# Nanobody interface with a Nocardia DUF6968 family protein

The binder covers a surface of the target, a DUF6968 family protein from Nocardia, where a helix lies beside several strands and their loops. This surface offers exposed backbone and a mix of small, aromatic and charged side chains.

Target sequence: MNAREFGPPLGTRTVATASGSVDVTIGRPRQDSARPRIYLCPYRIGDRADAYAEGIDQVHALMSAIHSVSAILKIPRDWPGN

Starting nanobody (VHH): QVQLQESGGGLVQAGGSLRLSCAASGRTFGLLSMGWFRQAPGKEREFVAAITFIGDTTKYVDSVKGRFTISRDNSKNTVYLEMNSLKPEDTAVYYCGAAYTGSGGIDIEELYAYWGQGTQVTVSS

Computed backbone of the complex, before any changes:
Amino acid sequence: MNAREFGPPLGTRTVATASGSVDVTIGRPRQDSARPRIYLCPYRIGDRADAYAEGIDQVHALMSAIHSVSAILKIPRDWPGN
Amino acid sequence: QVQLQESGGGLVQAGGSLRLSCAASGRTFGLLSMGWFRQAPGKEREFVAAITFIGDTTKYVDSVKGRFTISRDNSKNTVYLEMNSLKPEDTAVYYCGAAYTGSGGIDIEELYAYWGQGTQVTVSS
């Protein structure tokens, strides 16, 4: 249960989208205690419920979170550098 | 960049079987969860089946459980959908999709970043 807590964020950014601005928070990637081969990266988009991207390591999980935000908001996959 | 190409569709009589394949280009296949979605004429695209990037979790829409099996072969960068006991209501264009999501959300179309062009499956009565 507490392995799914969001925890301290890496950062928050206000992201411009076609329908307006929304706050995106990226959490710190961490190993899933229930499935030790899986890493979780928390992310939050605006008022949506917290979500958790998955990866085979911390870097993959972080990339997965960034790409999930891109897919949901319909913005380019390289949005962090824009 | 990942490109997906479906194959294996065709015309089959009710009760028959087909095996769809989705070949992926690129070195990131093993980092992606894969899904099959389908769209019948005049209808919204619907989730059919998905498998996580390590293959430990599969999910199916209720209407295909027990009849369809999803699998993946990471050495061939390919995901498969084995369709048995086909019914006329299975008639649709079947799309392969890829997502960076894990088990949470593999049935959510919104999270899929890459899509194939689709393959037609027609089940005659």

All structures and outcomes here come from computational prediction, not from an assay. Each step mutates the template, meaning the best binder so far, and is compared with it. Numbering is sequential along each chain and follows no antibody scheme.

## The end of CDR3 and the tip of CDR2

Step 1 changes alanine 113 to proline in CDR3, the binder's third binding loop. The starting nanobody has no reliable placement on the target, so Ala113 has no contacts to report. The takeaway is that predicted binding holds about steady. Proline restricts the backbone, but the placement remains uncertain, and the mutation is not kept.

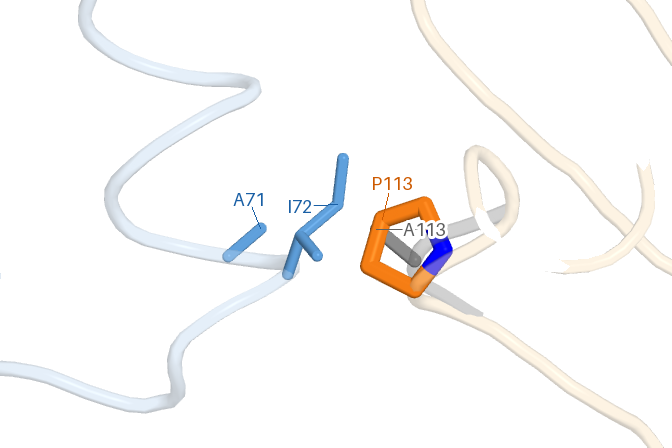
Alanine 113 to proline near target Ala71 and Ile72, with the old side chain gray, the new one orange and target residues blue. These views use one predicted model apiece and draw its polar contacts as dashes; the text counts only contacts that most of the models share.

Step 2 changes tyrosine 114 to phenylalanine, removing a hydroxyl from a CDR3 residue whose partners are also unknown. After this mutation, the predicted affinity is about the same. The binder still finds no definite position, and the template stays.

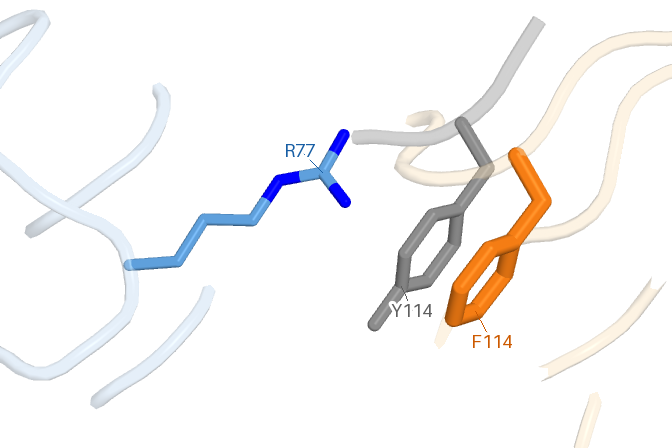
Tyrosine 114 to phenylalanine, with target Arg77.

Step 3 combines phenylalanine 53 to methionine in CDR2 with tyrosine 114 to histidine. Neither original ring has assignable contacts. With this pair, the binder's modelled hold on the target loosens. There is no dependable structure to explain why, and both mutations are dropped.

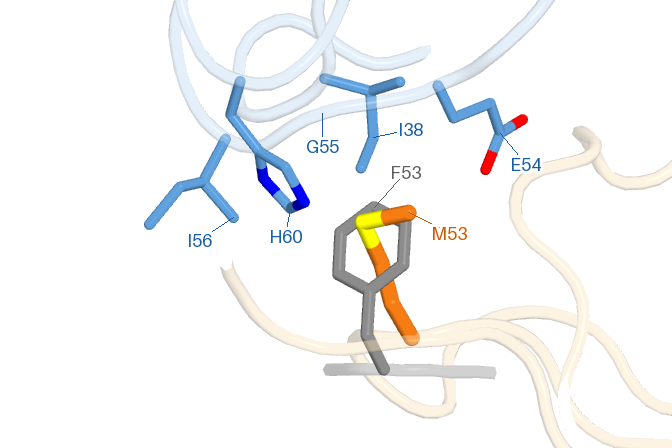
Phenylalanine 53 to methionine, with target Ile38, Glu54, Ile56 and His60.

Step 4 changes isoleucine 54 to leucine in CDR2 and leucine 111 to tryptophan in CDR3, again on the unplaced starting binder. Here predicted binding improves, and the pair enters the template. The binder now settles with its Leu54 against target Arg37, Ile38 and Ile56, and its Trp111 against Ser68, Ala71 and Ile72 of the target helix. Nonpolar packing at two separate patches may anchor it, though neither mutation can be credited alone.

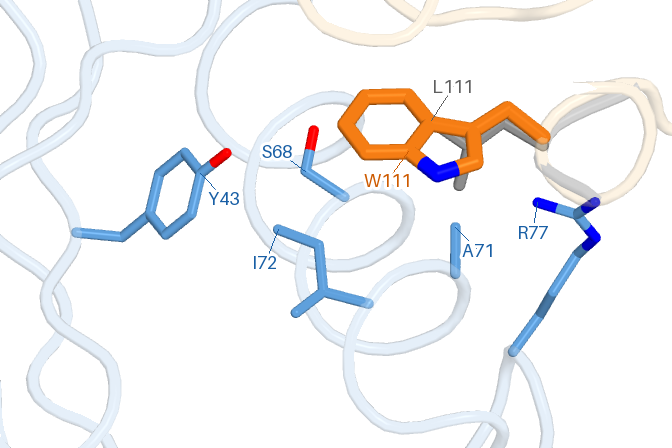
Leucine 111 to tryptophan, with target Tyr43, Ser68, Ala71 and Ile72.

## The middle of CDR3

Step 5 changes serine 103 to tryptophan. The serine hydrogen-bonds to target Glu54, partly through backbone. After the mutation, the predicted affinity is far lower, and serine stays. The binder loses its defined placement, perhaps because this arrangement of the loops cannot trade a small polar anchor for a bulky ring.

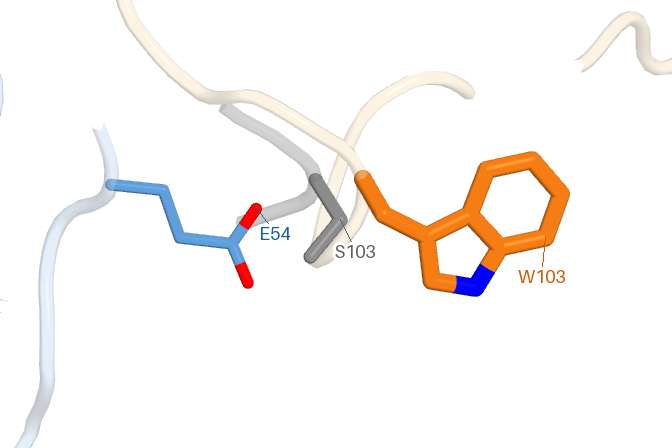
Serine 103 to tryptophan, with target Glu54.

Step 6 changes threonine 101 to valine, replacing a hydroxyl with a methyl on a residue that has no consistent target contact. With valine, the modelled hold loosens sharply, so the template stands. The variant cannot be placed reliably, and the contacts do not explain the loss.

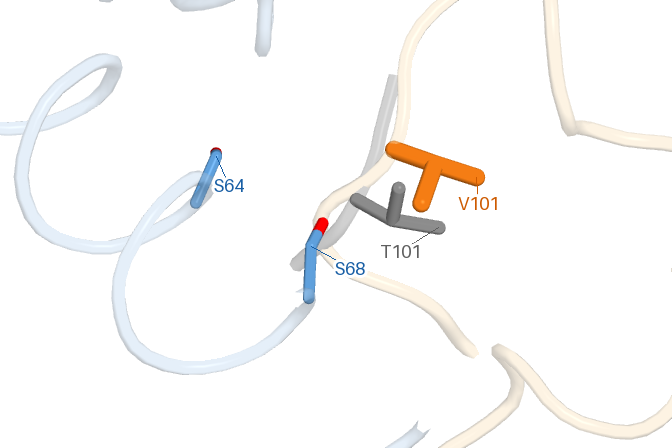
Threonine 101 to valine, with target Ser64 and Ser68.

## CDR2 and CDR3 along the target strands

Step 7 changes phenylalanine 53 to leucine and threonine 57 to valine, both in CDR2. The phenylalanine lies against target Ile38, Glu54, Gly55, Ile56 and His60, while the threonine has no stable partner. The upshot is that predicted binding improves, and both mutations carry forward. Binder Leu53 keeps the contacts with target Ile38 and Glu54, and Val57 meets target Arg35.

The whole binder also shifts. Its Leu31 leaves target Ile56 and His60. Its Tyr100 gives up a backbone hydrogen bond to target Ser64, pairs backbone to backbone with Glu54, and rests on Ser64 and Ser68. This reseating may matter as much as either new side chain.

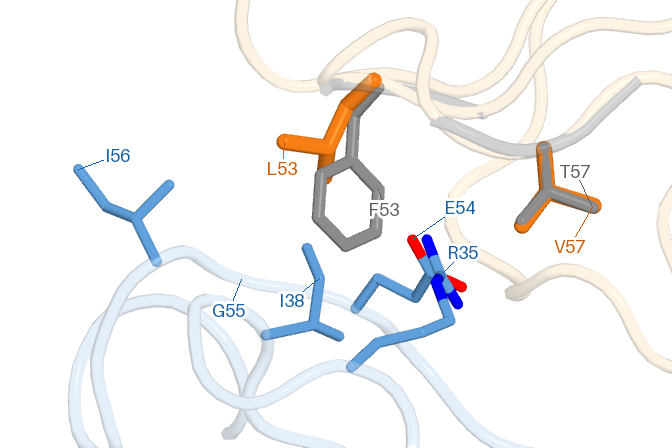
Phenylalanine 53 to leucine and threonine 57 to valine, with target Arg35, Ile38 and Glu54.

Step 8 combines serine 103 to tryptophan with alanine 113 to proline. The serine now has just a backbone hydrogen bond to target Glu54, and the alanine only grazes target Ala71. After both mutations, the predicted affinity is higher, and they join the template. Binder Trp103 spreads over target Arg4, Leu40 and Tyr52, and Pro113 fits against target Ala71 and Ile72, while Leu53 loses touch with target Ile38.

Both new rings plausibly bury more surface. The same tryptophan is very costly in step 5 and the proline neutral in step 1, so the gain probably depends on the shifted binder, on their pairing, or on both.

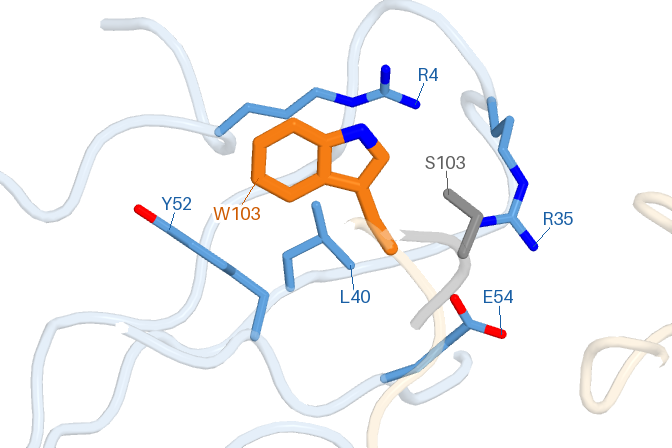
Serine 103 to tryptophan, with target Arg4, Leu40, Tyr52 and Glu54.

## CDR1 and CDR3 around the target helix

Step 9 changes tyrosine 100 to threonine and threonine 101 to leucine. The tyrosine pairs its backbone with target Glu54 and covers Ser64, His67 and Ser68 on the helix, while binder Thr101 now touches target Tyr43 and Tyr52. The result is that predicted binding deteriorates greatly, and neither is kept. No clear complex forms in the model. Losing the ring over the helix or crowding the strands with leucine could each be responsible.

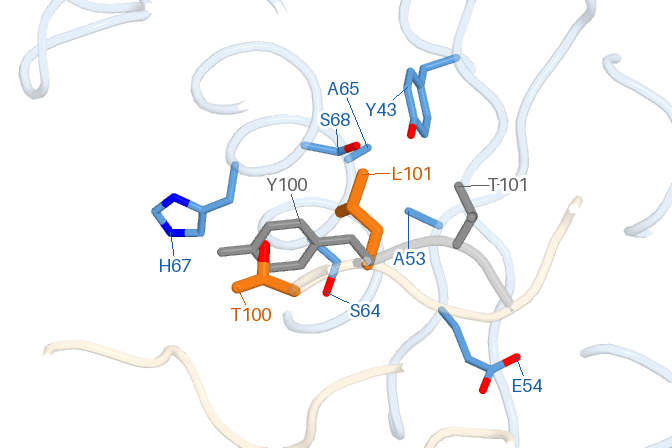
Tyrosine 100 to threonine and threonine 101 to leucine, with target Tyr43, Glu54, Ser64, His67 and Ser68.

Step 10 changes phenylalanine 29 to valine in CDR1 and tryptophan 111 to isoleucine. The phenylalanine contacts target Met63 and His67 and has a backbone hydrogen bond to His60. The tryptophan by now lies against target Tyr43, Arg48, Ala51 and Ile72. With these mutations, the modelled hold loosens severely, and the template stays. The placement becomes uncertain, possibly because short, branched side chains cannot fill the space the rings leave.

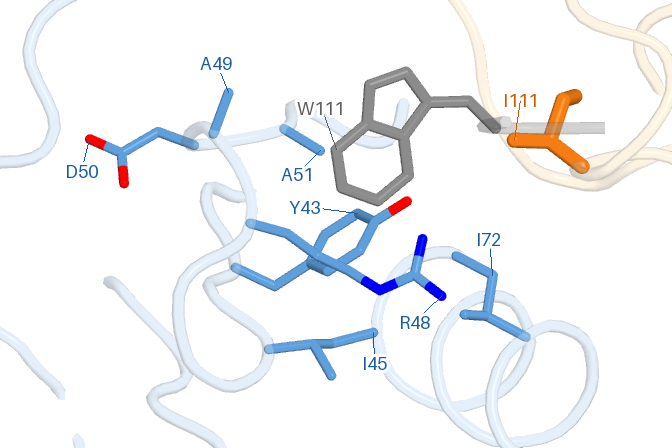
Tryptophan 111 to isoleucine, with target Tyr43, Arg48, Ala51 and Ile72.

Step 11 changes phenylalanine 29 to isoleucine and glycine 102 to isoleucine. The ring sits on target Met63 and His67, and the glycine shares a backbone hydrogen bond with the backbone of target Tyr52. The takeaway is a steep deterioration in predicted binding, so both are discarded. The variant has no settled position. A side chain at 102 may obstruct the close backbone pairing, although the missing CDR1 ring could also account for the loss.

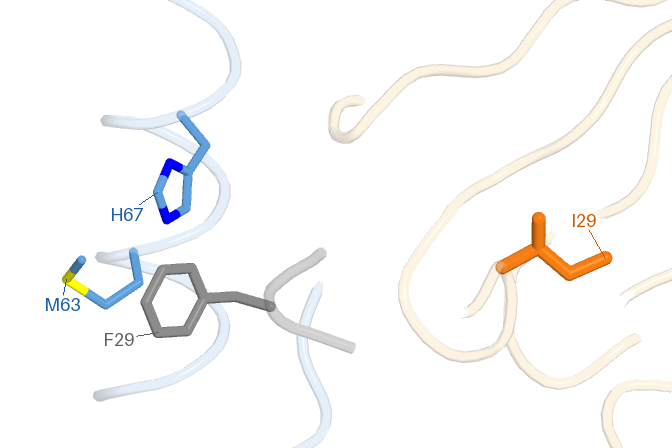
Phenylalanine 29 to isoleucine, with target Met63 and His67.

Step 12 changes arginine 27 to lysine in CDR1 and tyrosine 100 to phenylalanine. The arginine is near another positive charge, target Arg77, and the tyrosine covers the helix. After these mutations, the predicted affinity is lower, and neither is retained. Binder Lys27 has no lasting contact, while Phe100 keeps the backbone bond to target Glu54 and the packing on Ser64, His67 and Ser68. These contacts leave the decline unexplained.

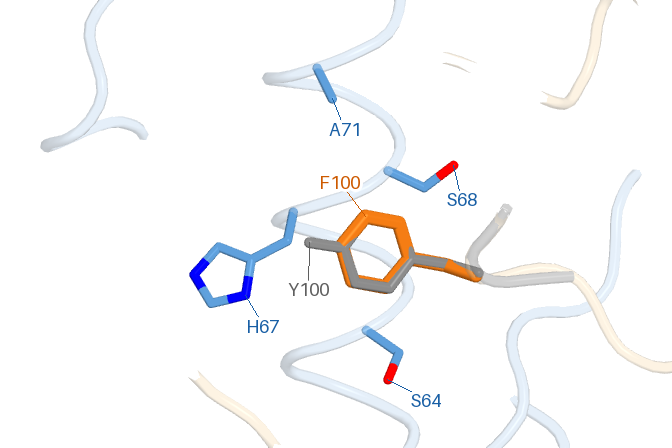
Tyrosine 100 to phenylalanine, with target Ser64, His67, Ser68 and Ala71.

## Around target Tyr52 and the Arg35 loop

Step 13 changes leucine 54 to isoleucine and threonine 101 to tyrosine. The leucine touches target Arg37 and Ile38, and the threonine target Tyr43 and Tyr52. With this pair, the modelled hold becomes much looser, and the template stands. The binder no longer docks convincingly. A ring at 101 may be too large beside the two target tyrosines, and isoleucine's branch near the backbone may fit poorly at 54.

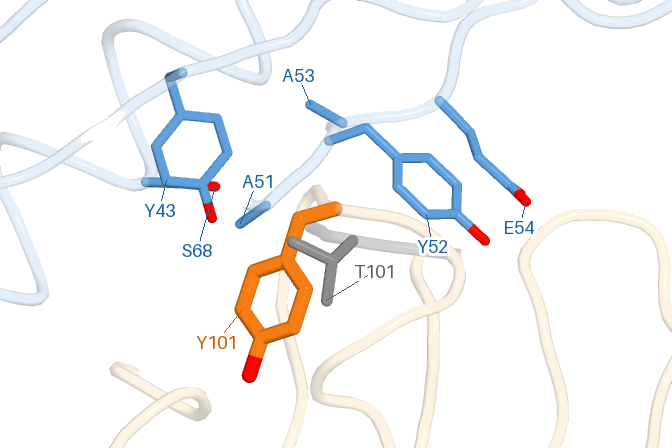
Threonine 101 to tyrosine, with target Tyr43, Ala51, Tyr52 and Ala53.

Step 14 changes phenylalanine 29 to asparagine and tryptophan 103 to tyrosine. The first ring contacts target Met63 and His67, and the second target Arg4, Leu40 and Tyr52. Here predicted binding deteriorates sharply, and both mutations are dropped. No new contacts can be assigned with confidence. Each mutation reduces nonpolar surface, a likely cost, but their shares cannot be separated.

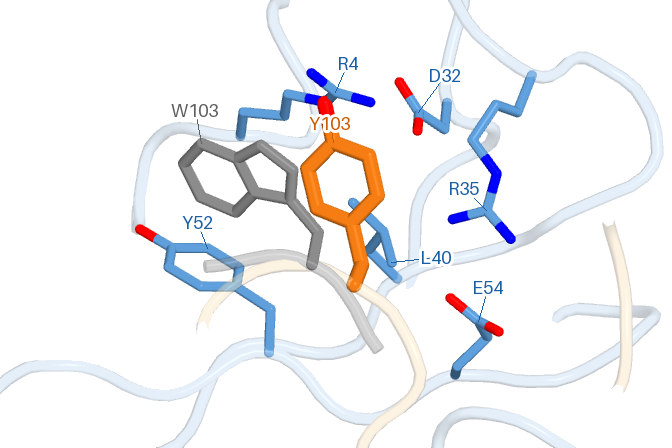
Tryptophan 103 to tyrosine, with target Arg4, Leu40 and Tyr52.

Step 15 changes threonine 52 to tryptophan and aspartate 56 to glycine in CDR2. Both original residues engage target Arg35, the threonine by a hydrogen bond and the aspartate by a salt bridge. After the pair, the predicted affinity is far lower, so neither carries forward. The binder's position is unresolved, plausibly because the arginine loses two polar partners while the binder loop gains bulk and flexibility.

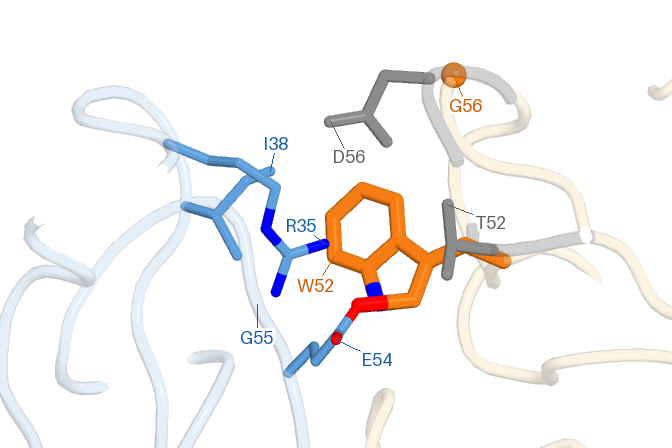
Threonine 52 to tryptophan and aspartate 56 to glycine, with target Arg35, Ile38 and Glu54.

Step 16 changes only leucine 54 to tryptophan, at the contact with target Arg37 and Ile38. With tryptophan, the modelled hold loosens drastically, and leucine stays. The variant lacks a reliable placement, which suggests that this patch accommodates a medium aliphatic side chain much better than a rigid double ring.

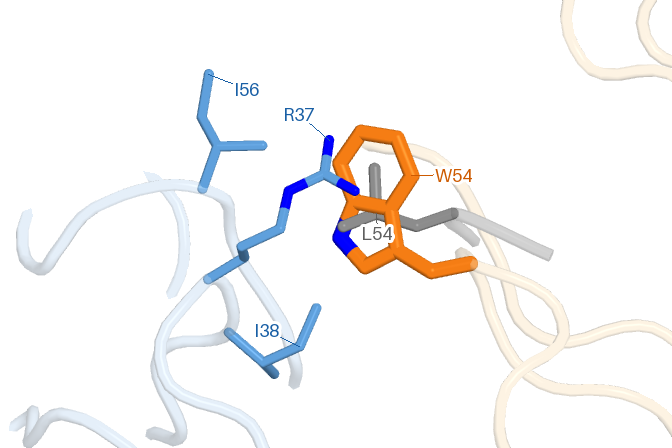
Leucine 54 to tryptophan, with target Arg37, Ile38 and Ile56.

## CDR3 beside target Tyr43 and Ala51

Step 17 changes tryptophan 111 to isoleucine on its own, removing the ring that meets target Tyr43, Arg48, Ala51 and Ile72. The upshot is a large deterioration in predicted binding, and the template stays. Binder Ile111 makes no persistent contact, although Thr101 gains a hydrogen bond to target Tyr43. Isoleucine's shape seems ill suited to reaching this patch, which could be enough to explain step 10.

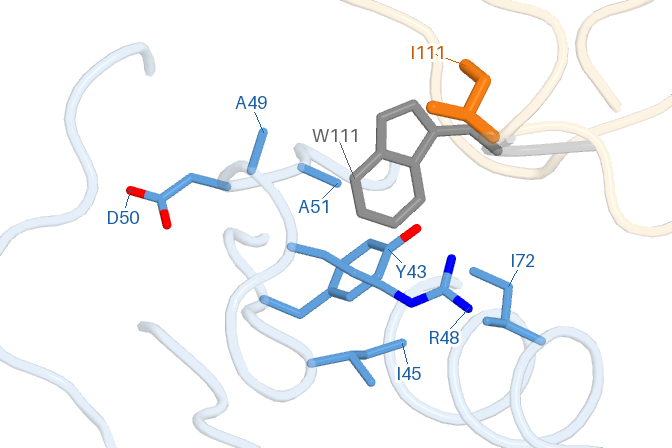
Tryptophan 111 to isoleucine, with target Tyr43, Ile45, Arg48, Ala51 and Ile72.

Step 18 changes threonine 101 to valine, this time with the threonine against target Tyr43 and Tyr52. After the mutation, the predicted affinity is higher, and valine enters the template. Binder Val101 touches only target Tyr43. A nonpolar group of similar size probably suits these aromatic surroundings better than a hydroxyl does. In step 6 the position has no such partners, which may explain the opposite outcome.

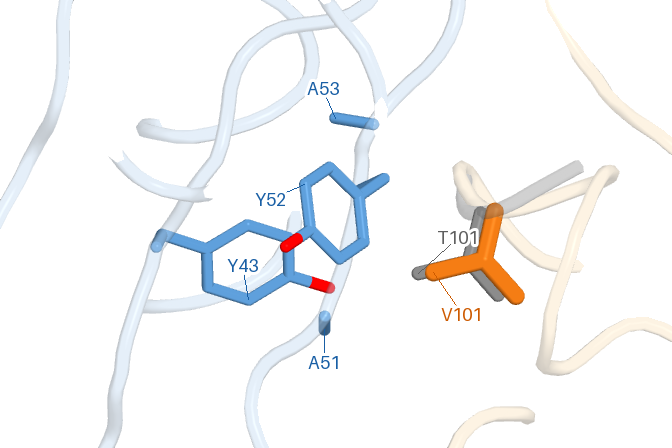
Threonine 101 to valine, with target Tyr43, Ala51, Tyr52 and Ala53.

Step 19 changes tryptophan 111 to leucine, putting the starting residue back where the ring contacts target Tyr43, Arg48, Ala51 and Ile72. With leucine, the modelled hold tightens, and the mutation is kept. Binder Leu111 touches just target Ala51, Val101 gains target Tyr52, and Glu110 loses a backbone hydrogen bond to target Arg48. Leucine branches farther from the backbone than isoleucine, so it may reach the strand while letting Val101 settle. The comparison with step 17 is imperfect, because position 101 also differs.

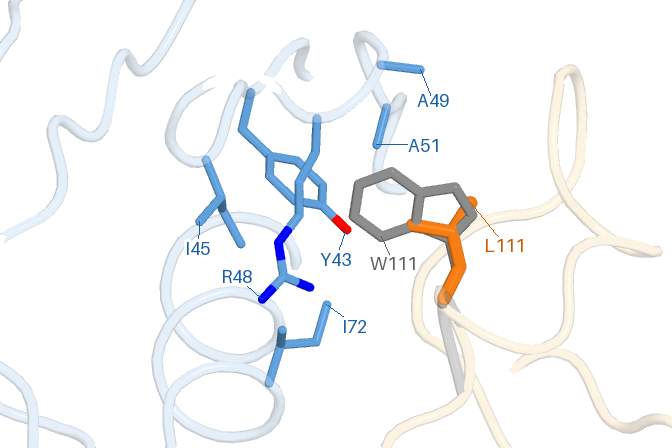
Tryptophan 111 to leucine, with target Tyr43, Arg48, Ala51 and Ile72.

## The whole interface

The best design overall is the template after step 19: QVQLQESGGGLVQAGGSLRLSCAASGRTFGLLSMGWFRQAPGKEREFVAAITLLGDVTKYVDSVKGRFTISRDNSKNTVYLEMNSLKPEDTAVYYCGAAYVGWGGIDIEELYPYWGQGTQVTVSS

It differs from the start at Leu53, Leu54, Val57, Val101, Trp103 and Pro113. Its interface is confidently modelled, and its predicted binding is far better than that of the starting nanobody.

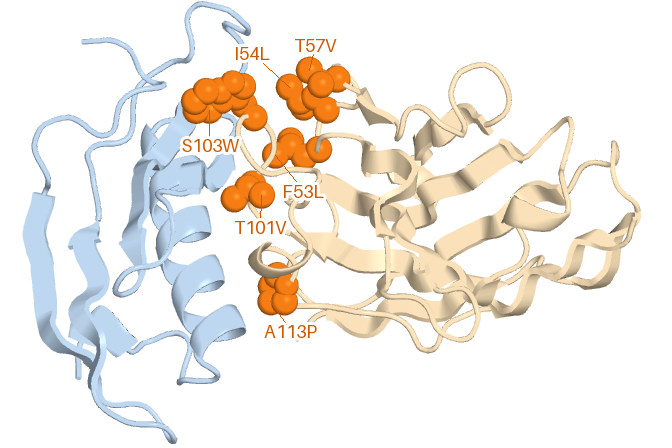
The final complex, with the target pale blue, the binder pale orange and side chains that differ from the start as orange spheres.

The predictions favor a CDR3 that spans the target's helix and strands. On the helix, binder Tyr100 covers target Ser64, His67 and Ser68, with Pro113 and Tyr114 gathered at target Ala71. On the strands, they favor backbone pairing with target Glu54, a compact nonpolar valine at binder 101 against target Tyr43 and Tyr52, and a broad tryptophan at 103 against target Arg4 and Tyr52. Those two side chains appear to suit only the reseated binder. Leucine is preferred at binder 111, beside target Ala51. In CDR2, the favored pattern is modest aliphatic side chains at 53, 54 and 57, with Asp56 countering the charge of target Arg35.

The predictions argue most directly against tryptophan at binder 54 and isoleucine at 111. With less certainty, since the mutations come in pairs, they also disfavor replacing Phe29 or Tyr100, adding bulk at 101 or 102, and removing the polar partners of target Arg35.